Interviewer: An exposed tryptophan on a helix marks this site on the FeoA domain-containing protein from Lachnospiraceae. Here are the sequences.

Target: MESLMNAKSGEVCTIKWMVGNPAVMDWIRGYDIEEGSQIQVIQQYSGSVIIGHGGVRLALDKTTAERIKI

Starting antibody Fv: VH: QVQLVQSGAEVKKPGSSVKVSCKASGGTLSRYSIGWVRQAPGQGLEWVGSVNAFFGTANYARKFQGRVTITADKSSNIAYMELTSLRFEDTAVYYCARLPGPYTDGGRAFPIGVEAVWGQGTTVTVSS VL: QSALTQPPSASGSPGQSVTISCTGTYNDVGYGNLVSWYQQHAGKVPKLMIFEASNRPSGVPDRFSGSKSGNTASLTVSGLQAEDEADYYCSSIDLSLRRVVFGGGTKLTVL

Co-folded model of the target and the binder:
Amino acid sequence: MESLMNAKSGEVCTIKWMVGNPAVMDWIRGYDIEEGSQIQVIQQYSGSVIIGHGGVRLALDKTTAERIKI
Amino acid sequence: QVQLVQSGAEVKKPGSSVKVSCKASGGTLSRYSIGWVRQAPGQGLEWVGSVNAFFGTANYARKFQGRVTITADKSSNIAYMELTSLRFEDTAVYYCARLPGPYTDGGRAFPIGVEAVWGQGTTVTVSS
Amino acid sequence: QSALTQPPSASGSPGQSVTISCTGTYNDVGYGNLVSWYQQHAGKVPKLMIFEASNRPSGVPDRFSGSKSGNTASLTVSGLQAEDEADYYCSSIDLSLRRVVFGGGTKLTVL
């Protein structure tokens, strides 16, 4: 199980596990992004990542992205 | 489709403050960051700052730090920009917008738009 | 605070192509792909033409294209039409501060 922070820009991933701050993770799930969702890594930054899902883009900080396993 | 409607034009004296509102309709403000961009007469676009409505966090351009406060009220679906200690050079059209790219230091997660939605603009004139 | 550098003007004849540059630093253009391009006709609100350096929003003609190389992003308008006459602004994110920066704008004239 690999952290989302280790994915490369352009990679398509399936979320295996989302465990972290409940308020943050519930907010992400409000965009229909959850375990089993297929996402694209739009841009990987050192300390943050931008993901895409169905026309939605989310910027996630390192702490949040580390808690999303792919 | 989200639409952004701004408050009306304002004429202010130097040293005073202005607070511009930006109401979102056709969607929820809390799912997005709202940016504020101004354009002085005959000049280009200049980012003032942004707010993440869900977390209530804001980020400001350095030149406005200390003079601007940008907030969002999730329950009313309205964002606000307040600029204090107004100067003649603050005369501009102020737009609220949902813009692409992460432009708030909004903590752990925040949305980035893949489209742009602009308010109609609010003219602020600073004159004595 | 530094702005992104754009030429102040550009021009072309109908049917030709014009490329507008947007030059910044590694931290605002070179590292990331979060460059956007806006078109603004006189008296109108800006319109997003390109996001993420090269992606077109729905409803933007494919004659508008974006690219990025090193610290320079480019907007190319091919098959110029009279309605393309407008001001064009690039924008990007200062990577270290997550602050938005705009270019100074380019006035495109269709001859």

Designer: That is target Trp27, numbering each chain sequentially. Beside its helix lie a strand running from Arg57 to Asp61 and a loop carrying Tyr45. All structures and outcomes here are computed predictions, with no assay behind them.

Interviewer: We begin with heavy F54I, light L34N and light R98D. What do the original residues touch?

Designer: Heavy Phe54 rests on target Trp27, light Leu34 grazes target Tyr45 and Ile50, and light Arg98 has no lasting contact. The variant is expected to be a weaker binder. The model cannot place it reliably, so the cause is unclear and the starting design stays.

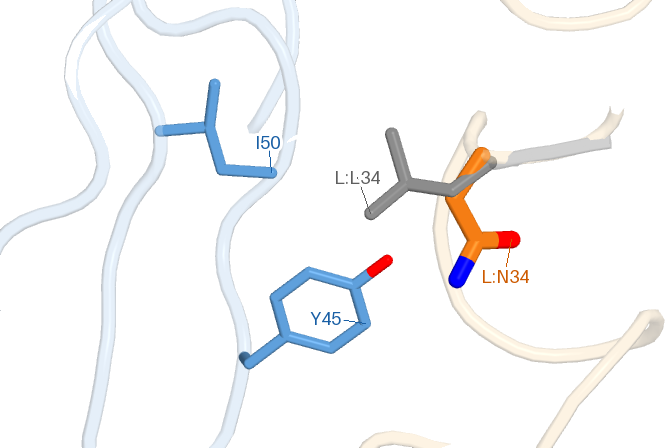
Light L34N near target Tyr45 and Ile50, with the variant laid onto the earlier pose, the old side chain gray, the new one orange and the target blue. Only one of the repeated predictions is pictured each time, with dashes for its possible hydrogen bonds; a bond that most other predictions lack is treated as absent in the text.

Interviewer: What about heavy I112V with light G32S?

Designer: Heavy Ile112, in CDR-H3, lies against target Ile50, Arg57 and Ala59, and bonds to Arg57 backbone to backbone. Light Gly32 skims target Gln43 and Tyr45. By the model, this pair is more likely to bind, and it becomes the current lead. Valine keeps the backbone bond while leaving Ala59, and serine meets Tyr45. Heavy Phe55 also gains target Trp27, and heavy Arg108 forms a salt bridge with target Asp61. Slightly less bulk may help the loop settle, though either replacement could be responsible.

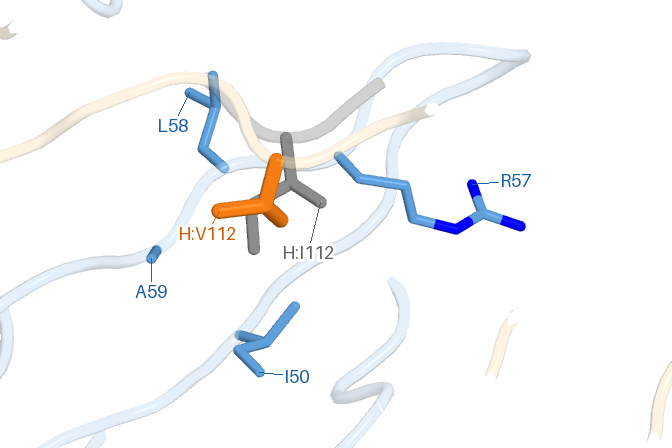
Heavy I112V beside target Ile50, Arg57, Leu58 and Ala59.

Interviewer: Then heavy F55M, heavy A109L and light Y31M?

Designer: Heavy Phe55 and Ala109 both touch target Trp27, while light Tyr31 sits against target Tyr45. A much weaker binder is expected, with no dependable pose. Lost aromatic packing or crowding by leucine might explain it.

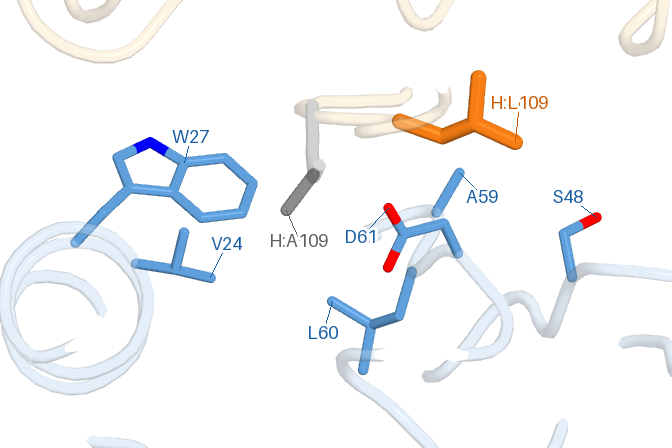
Heavy A109L among target Val24, Trp27, Ala59, Leu60 and Asp61.

Interviewer: How do heavy F110I and P111T fare?

Designer: In CDR-H3, Phe110 packs against target Ala59 and pairs with its backbone, and Pro111 touches target Trp27. The model makes this variant less likely to bind. Isoleucine preserves the Ala59 contacts and threonine hydrogen-bonds to target Tyr31, but the Asp61 salt bridge disappears. Proline's rigidity may help shape the loop.

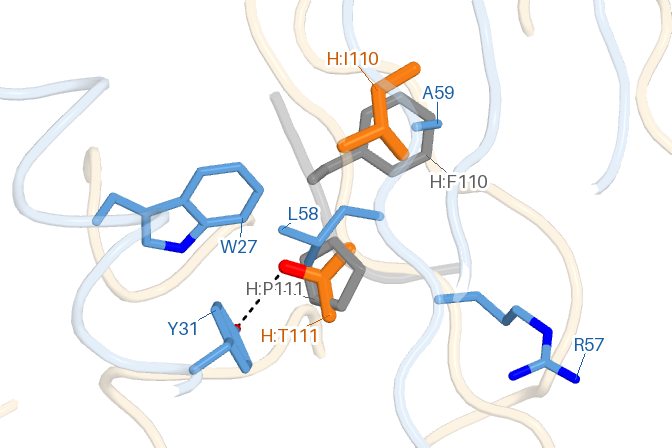
Heavy F110I and P111T near target Trp27, Tyr31 and Ala59.

Interviewer: And heavy F54L with light Y31F?

Designer: Heavy Phe54, in CDR-H2, contacts target Trp27, and light Tyr31 contacts target Tyr45. This is expected to be a weaker binder. Both side chains change partners, leucine to target Tyr31 and phenylalanine to target Ser48. Since isoleucine at heavy 54 also appears in a losing variant, Trp27 may prefer a flat ring there.

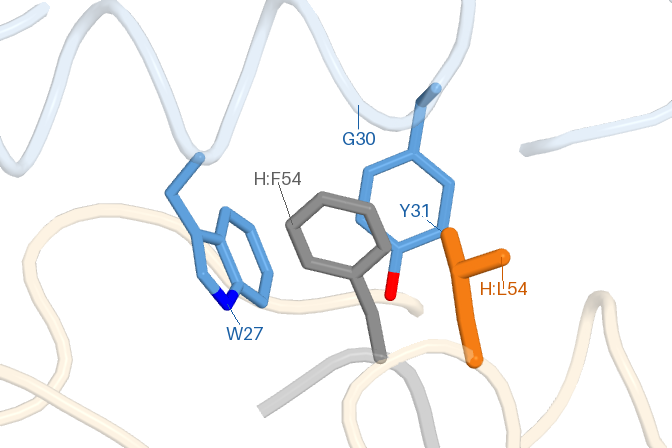
Heavy F54L beside target Trp27, Gly30 and Tyr31.

Interviewer: This step combines heavy L29F, heavy R108W and light Y31G.

Designer: Heavy Leu29 makes no stable contact. Heavy Arg108 touches target Val24 and holds target Asp61 by both backbone and salt bridge, while light Tyr31 leans on target Tyr45. The result is expected to be a far stronger binder and becomes the current lead.

The pose shifts. Heavy Trp108 spreads across target Ser48, Ala59, Leu60 and Asp61, with its backbone bonded to Asp61 and Thr64. Heavy Ala109 reaches target Ile28, light Gly31 bonds to the backbone of target Gly47, and heavy Phe29 stays off the interface. The broad indole plausibly outweighs the lost salt bridge, but the replacements share the credit.

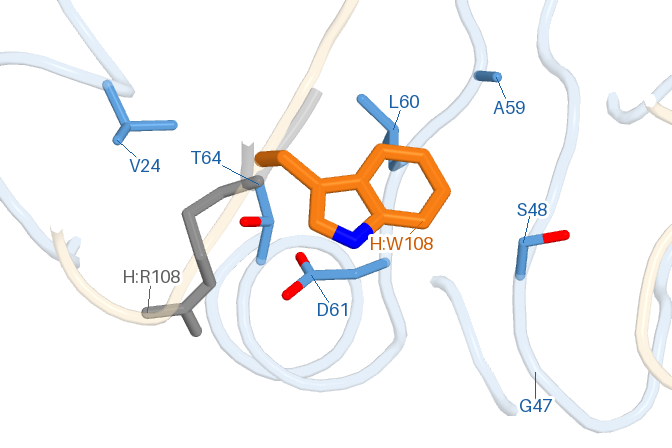
Heavy R108W with target Val24, Ser48, Ala59, Leu60, Asp61 and Thr64.

Interviewer: What happens with heavy W108F and light N33P?

Designer: Heavy Trp108 has the contacts just described, and light Asn33 both touches and hydrogen-bonds to target Tyr45. Binding becomes much less likely, by the model. Phenylalanine loses target Ser48 and Thr64, while proline touches Tyr45 and Ile50 without the hydrogen bond. The smaller ring or the missing polar group could be at fault.

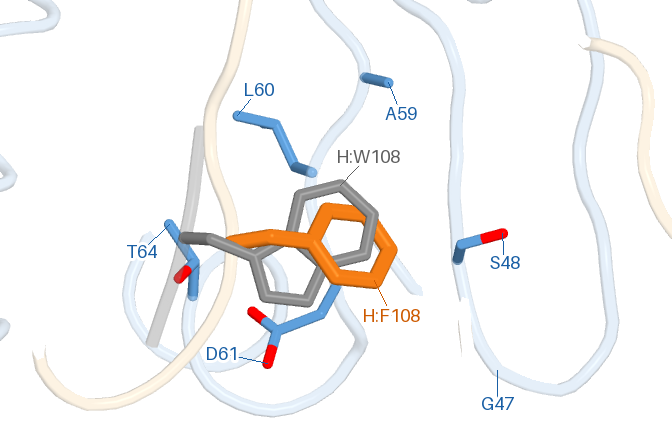
Heavy W108F near target Ser48, Ala59, Leu60, Asp61 and Thr64.

Interviewer: Consider heavy R31Y, heavy A109W and light L34V.

Designer: Heavy Arg31, in CDR-H1, lies along target Trp27, Gly30 and Tyr31, hydrogen-bonding to the helix. Heavy Ala109 touches target Ile28 and bonds through its backbone to Trp27. Light Leu34 only brushes target Ile50 and Ala59. We should expect a far weaker binder, and no trustworthy pose emerges. Tryptophan may not fit where alanine does.

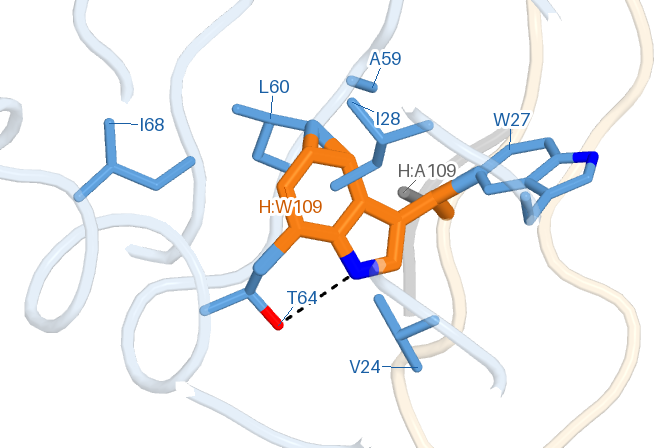
Heavy A109W among target Val24, Trp27, Ile28 and Leu60.

Interviewer: And heavy R31L with W108N?

Designer: Arg31 grips the target helix and Trp108 covers the strand. The model rates the variant far less likely to bind. The pose moves, leucine loses target Trp27, and asparagine touches Val24 instead of the strand, although backbone bonds to Asp61 and Thr64 survive. Those bonds alone appear insufficient.

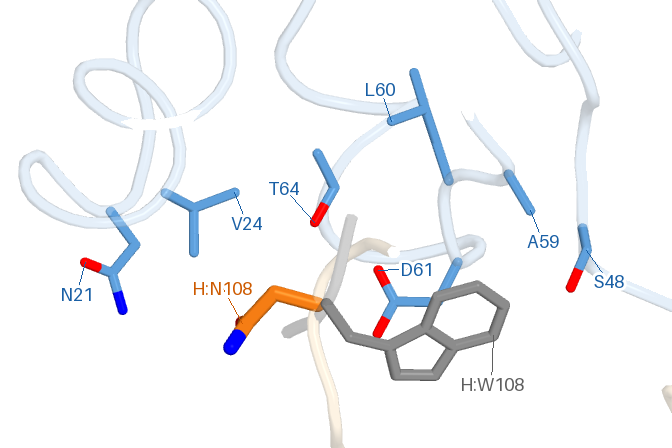
Heavy W108N near target Val24, Ala59, Leu60, Asp61 and Thr64.

Interviewer: What of heavy G107K and light E52L?

Designer: Heavy Gly107 skirts target Val24, Asp61 and Thr64. Light Glu52, in CDR-L2, touches target Ile50 and forms a salt bridge with Arg57. This pair is expected to give a much weaker binder. Lysine reaches target Thr63, and leucine keeps Ile50 but cannot balance Arg57's charge, a likely cost.

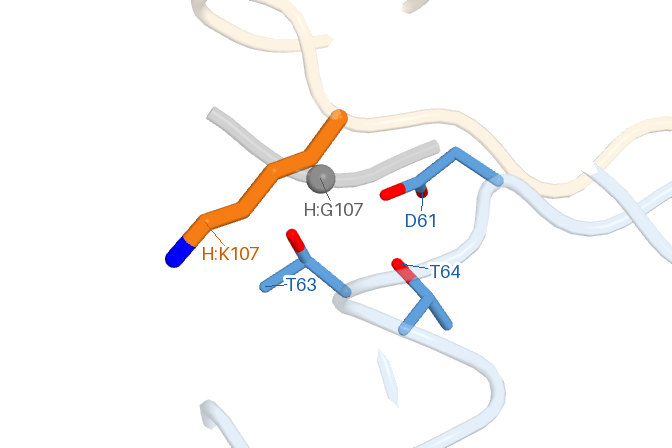
Heavy G107K beside target Asp61, Thr63 and Thr64.

Interviewer: Take heavy P111R with V112I.

Designer: Pro111 now sits between target Tyr31 and Leu58, and Val112 pairs with the Arg57 backbone. By the model, the variant is much less likely to bind. Arginine adds target Val56 and isoleucine adds Ile50, yet heavy Ala109 loses Ile28 and heavy Trp108 loses Thr64. The larger residues seem to unseat their neighbors.

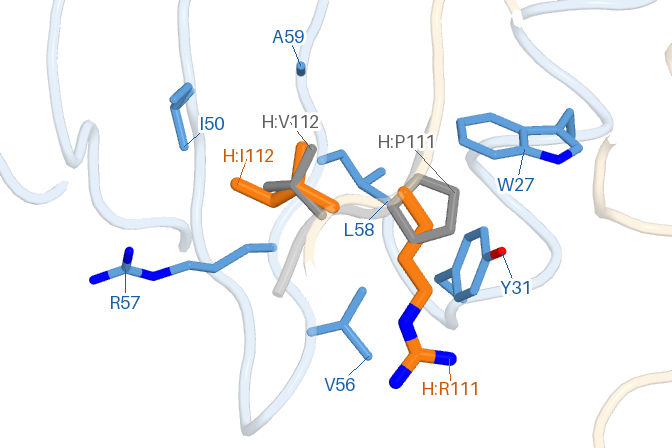
Heavy P111R and V112I near target Tyr31, Ile50, Val56, Arg57 and Leu58.

Interviewer: How about heavy P100D and light F51V?

Designer: Heavy Pro100, in CDR-H3, has no persistent target contact, and light Phe51, in the framework, just grazes target Arg57. A stronger binder is expected, so this becomes the current lead. Neither new residue holds the target. Light Glu52 trades target Ile50 for packing against Arg57, while heavy Trp108 leaves Ser48 and light Asn33 loses its Tyr45 hydrogen bond. The contacts do not explain the gain.

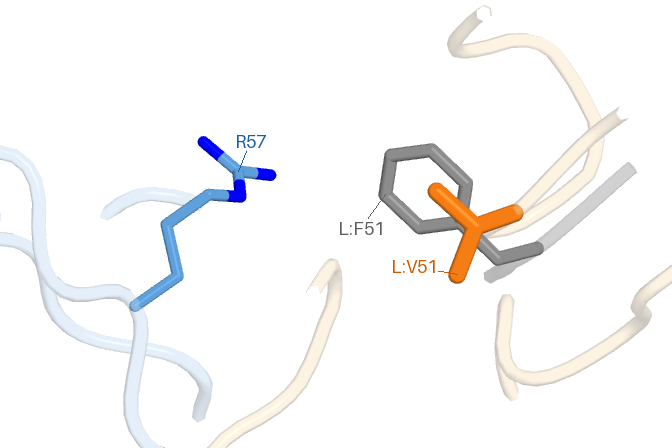
Light F51V near target Arg57.

Interviewer: Then heavy R31W, heavy W108Y and light G31V?

Designer: Heavy Arg31 lines the helix, heavy Trp108 covers target Ala59 through Asp61, and light Gly31 hardly reaches target Tyr45. The expectation is a far weaker binder. The new tryptophan keeps the helix contacts and valine remains peripheral. Tyrosine retains the backbone bonds but loses the strand packing, which again suggests that the indole matters.

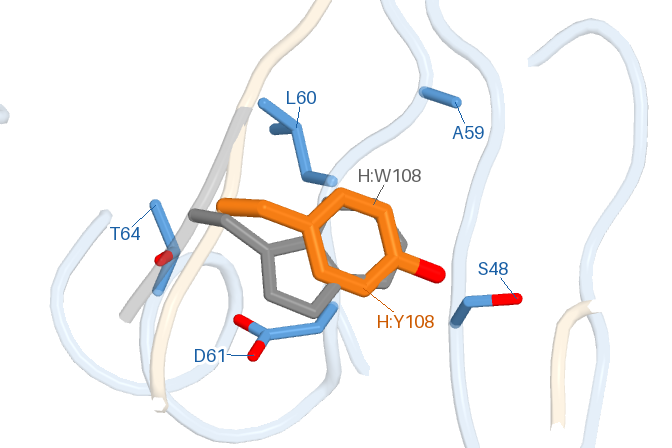
Heavy W108Y near target Ala59, Leu60, Asp61 and Thr64.

Interviewer: What do light E52W and L95K do?

Designer: Glu52 has its salt bridge to target Arg57, and Leu95 scarcely touches target Ser48. Together the replacements make binding far less likely, by the model. Tryptophan meets target Ile42, Ile50 and Arg57, while lysine finds no partner. Extra packing apparently cannot replace the charge pair.

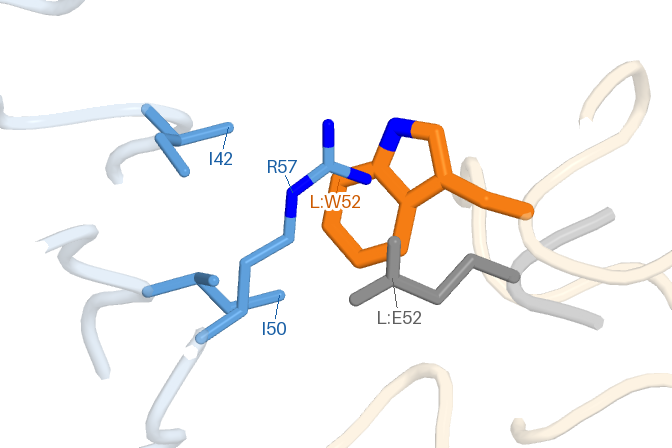
Light E52W beside target Ile42, Ile50 and Arg57.

Interviewer: And heavy A109Y with light E52Y?

Designer: Heavy Ala109 nestles against target Ile28 and Leu58, with its backbone bonded to Trp27, and light Glu52 pairs with target Arg57. This is expected to be a much weaker binder. Heavy Tyr109 lies on Val24 and Trp27 instead, probably too large for alanine's niche. Light Tyr52 touches Ile42 and Arg57 without a salt bridge.

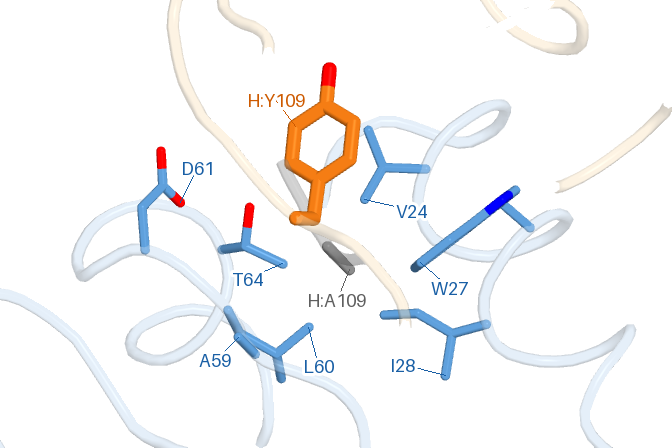
Heavy A109Y near target Val24, Trp27 and Ile28.

Interviewer: What about light N33M and L95Y?

Designer: Asn33, in CDR-L1, rests on target Tyr45, and Leu95, in CDR-L3, brushes target Ser48. The model finds this variant far less likely to bind. Methionine touches both Tyr45 and Ser48, and tyrosine holds nothing. Heavy Arg31 stops packing on target Trp27, and light Glu52 on Arg57, so the added bulk may disturb the overall fit.

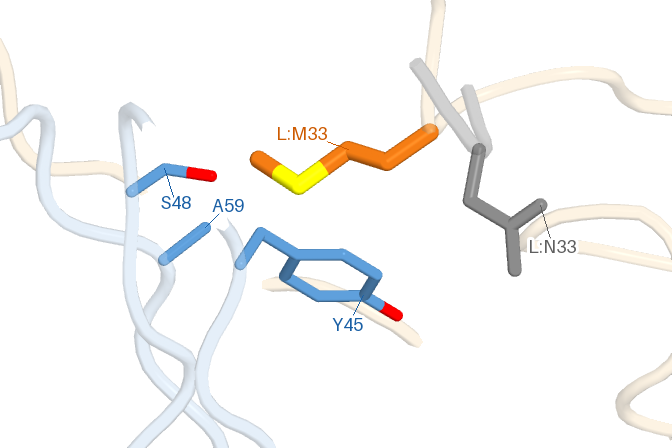
Light N33M near target Tyr45, Ser48 and Ala59, with the old binder laid onto the new pose.

Interviewer: Which design comes out best overall?

Designer: The one carrying heavy L29F, P100D, R108W and I112V, with light Y31G, G32S and F51V. It is expected to be a far stronger binder than the start, and the model is confident of its interface.

Final sequence: VH: QVQLVQSGAEVKKPGSSVKVSCKASGGTFSRYSIGWVRQAPGQGLEWVGSVNAFFGTANYARKFQGRVTITADKSSNIAYMELTSLRFEDTAVYYCARLDGPYTDGGWAFPVGVEAVWGQGTTVTVSS VL: QSALTQPPSASGSPGQSVTISCTGTYNDVGGSNLVSWYQQHAGKVPKLMIVEASNRPSGVPDRFSGSKSGNTASLTVSGLQAEDEADYYCSSIDLSLRRVVFGGGTKLTVL

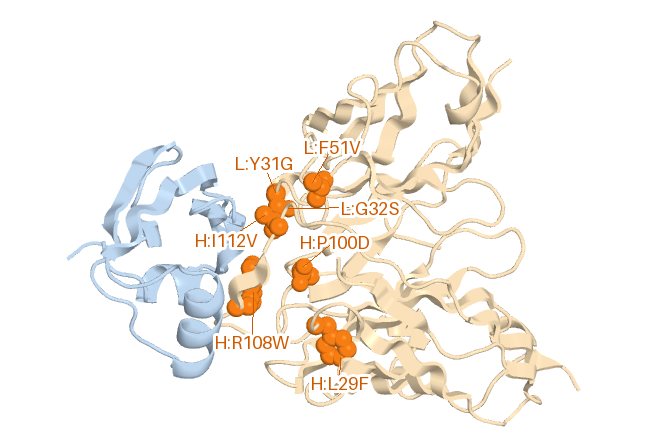
The final complex, with the target pale blue, the binder pale orange and the changed side chains as orange spheres.

Interviewer: So what does this target want?

Designer: The predictions favor a CDR-H3 whose backbone pairs with target Arg57, Ala59 and Asp61. Along it they favor tryptophan at heavy 108 to cover the strand, a small alanine at 109 against Ile28 and Leu58, then phenylalanine, proline and valine. Around target Trp27 they favor aromatic rings at heavy 54 and 55, with heavy Arg31 along the helix. On the light chain, they favor Glu52 opposite target Arg57 and compact residues near Tyr45.

They argue against shrinking heavy Trp108, enlarging heavy Ala109, replacing heavy Pro111 or removing the charge of light Glu52. Because replacements always come in groups here, each preference is an inference.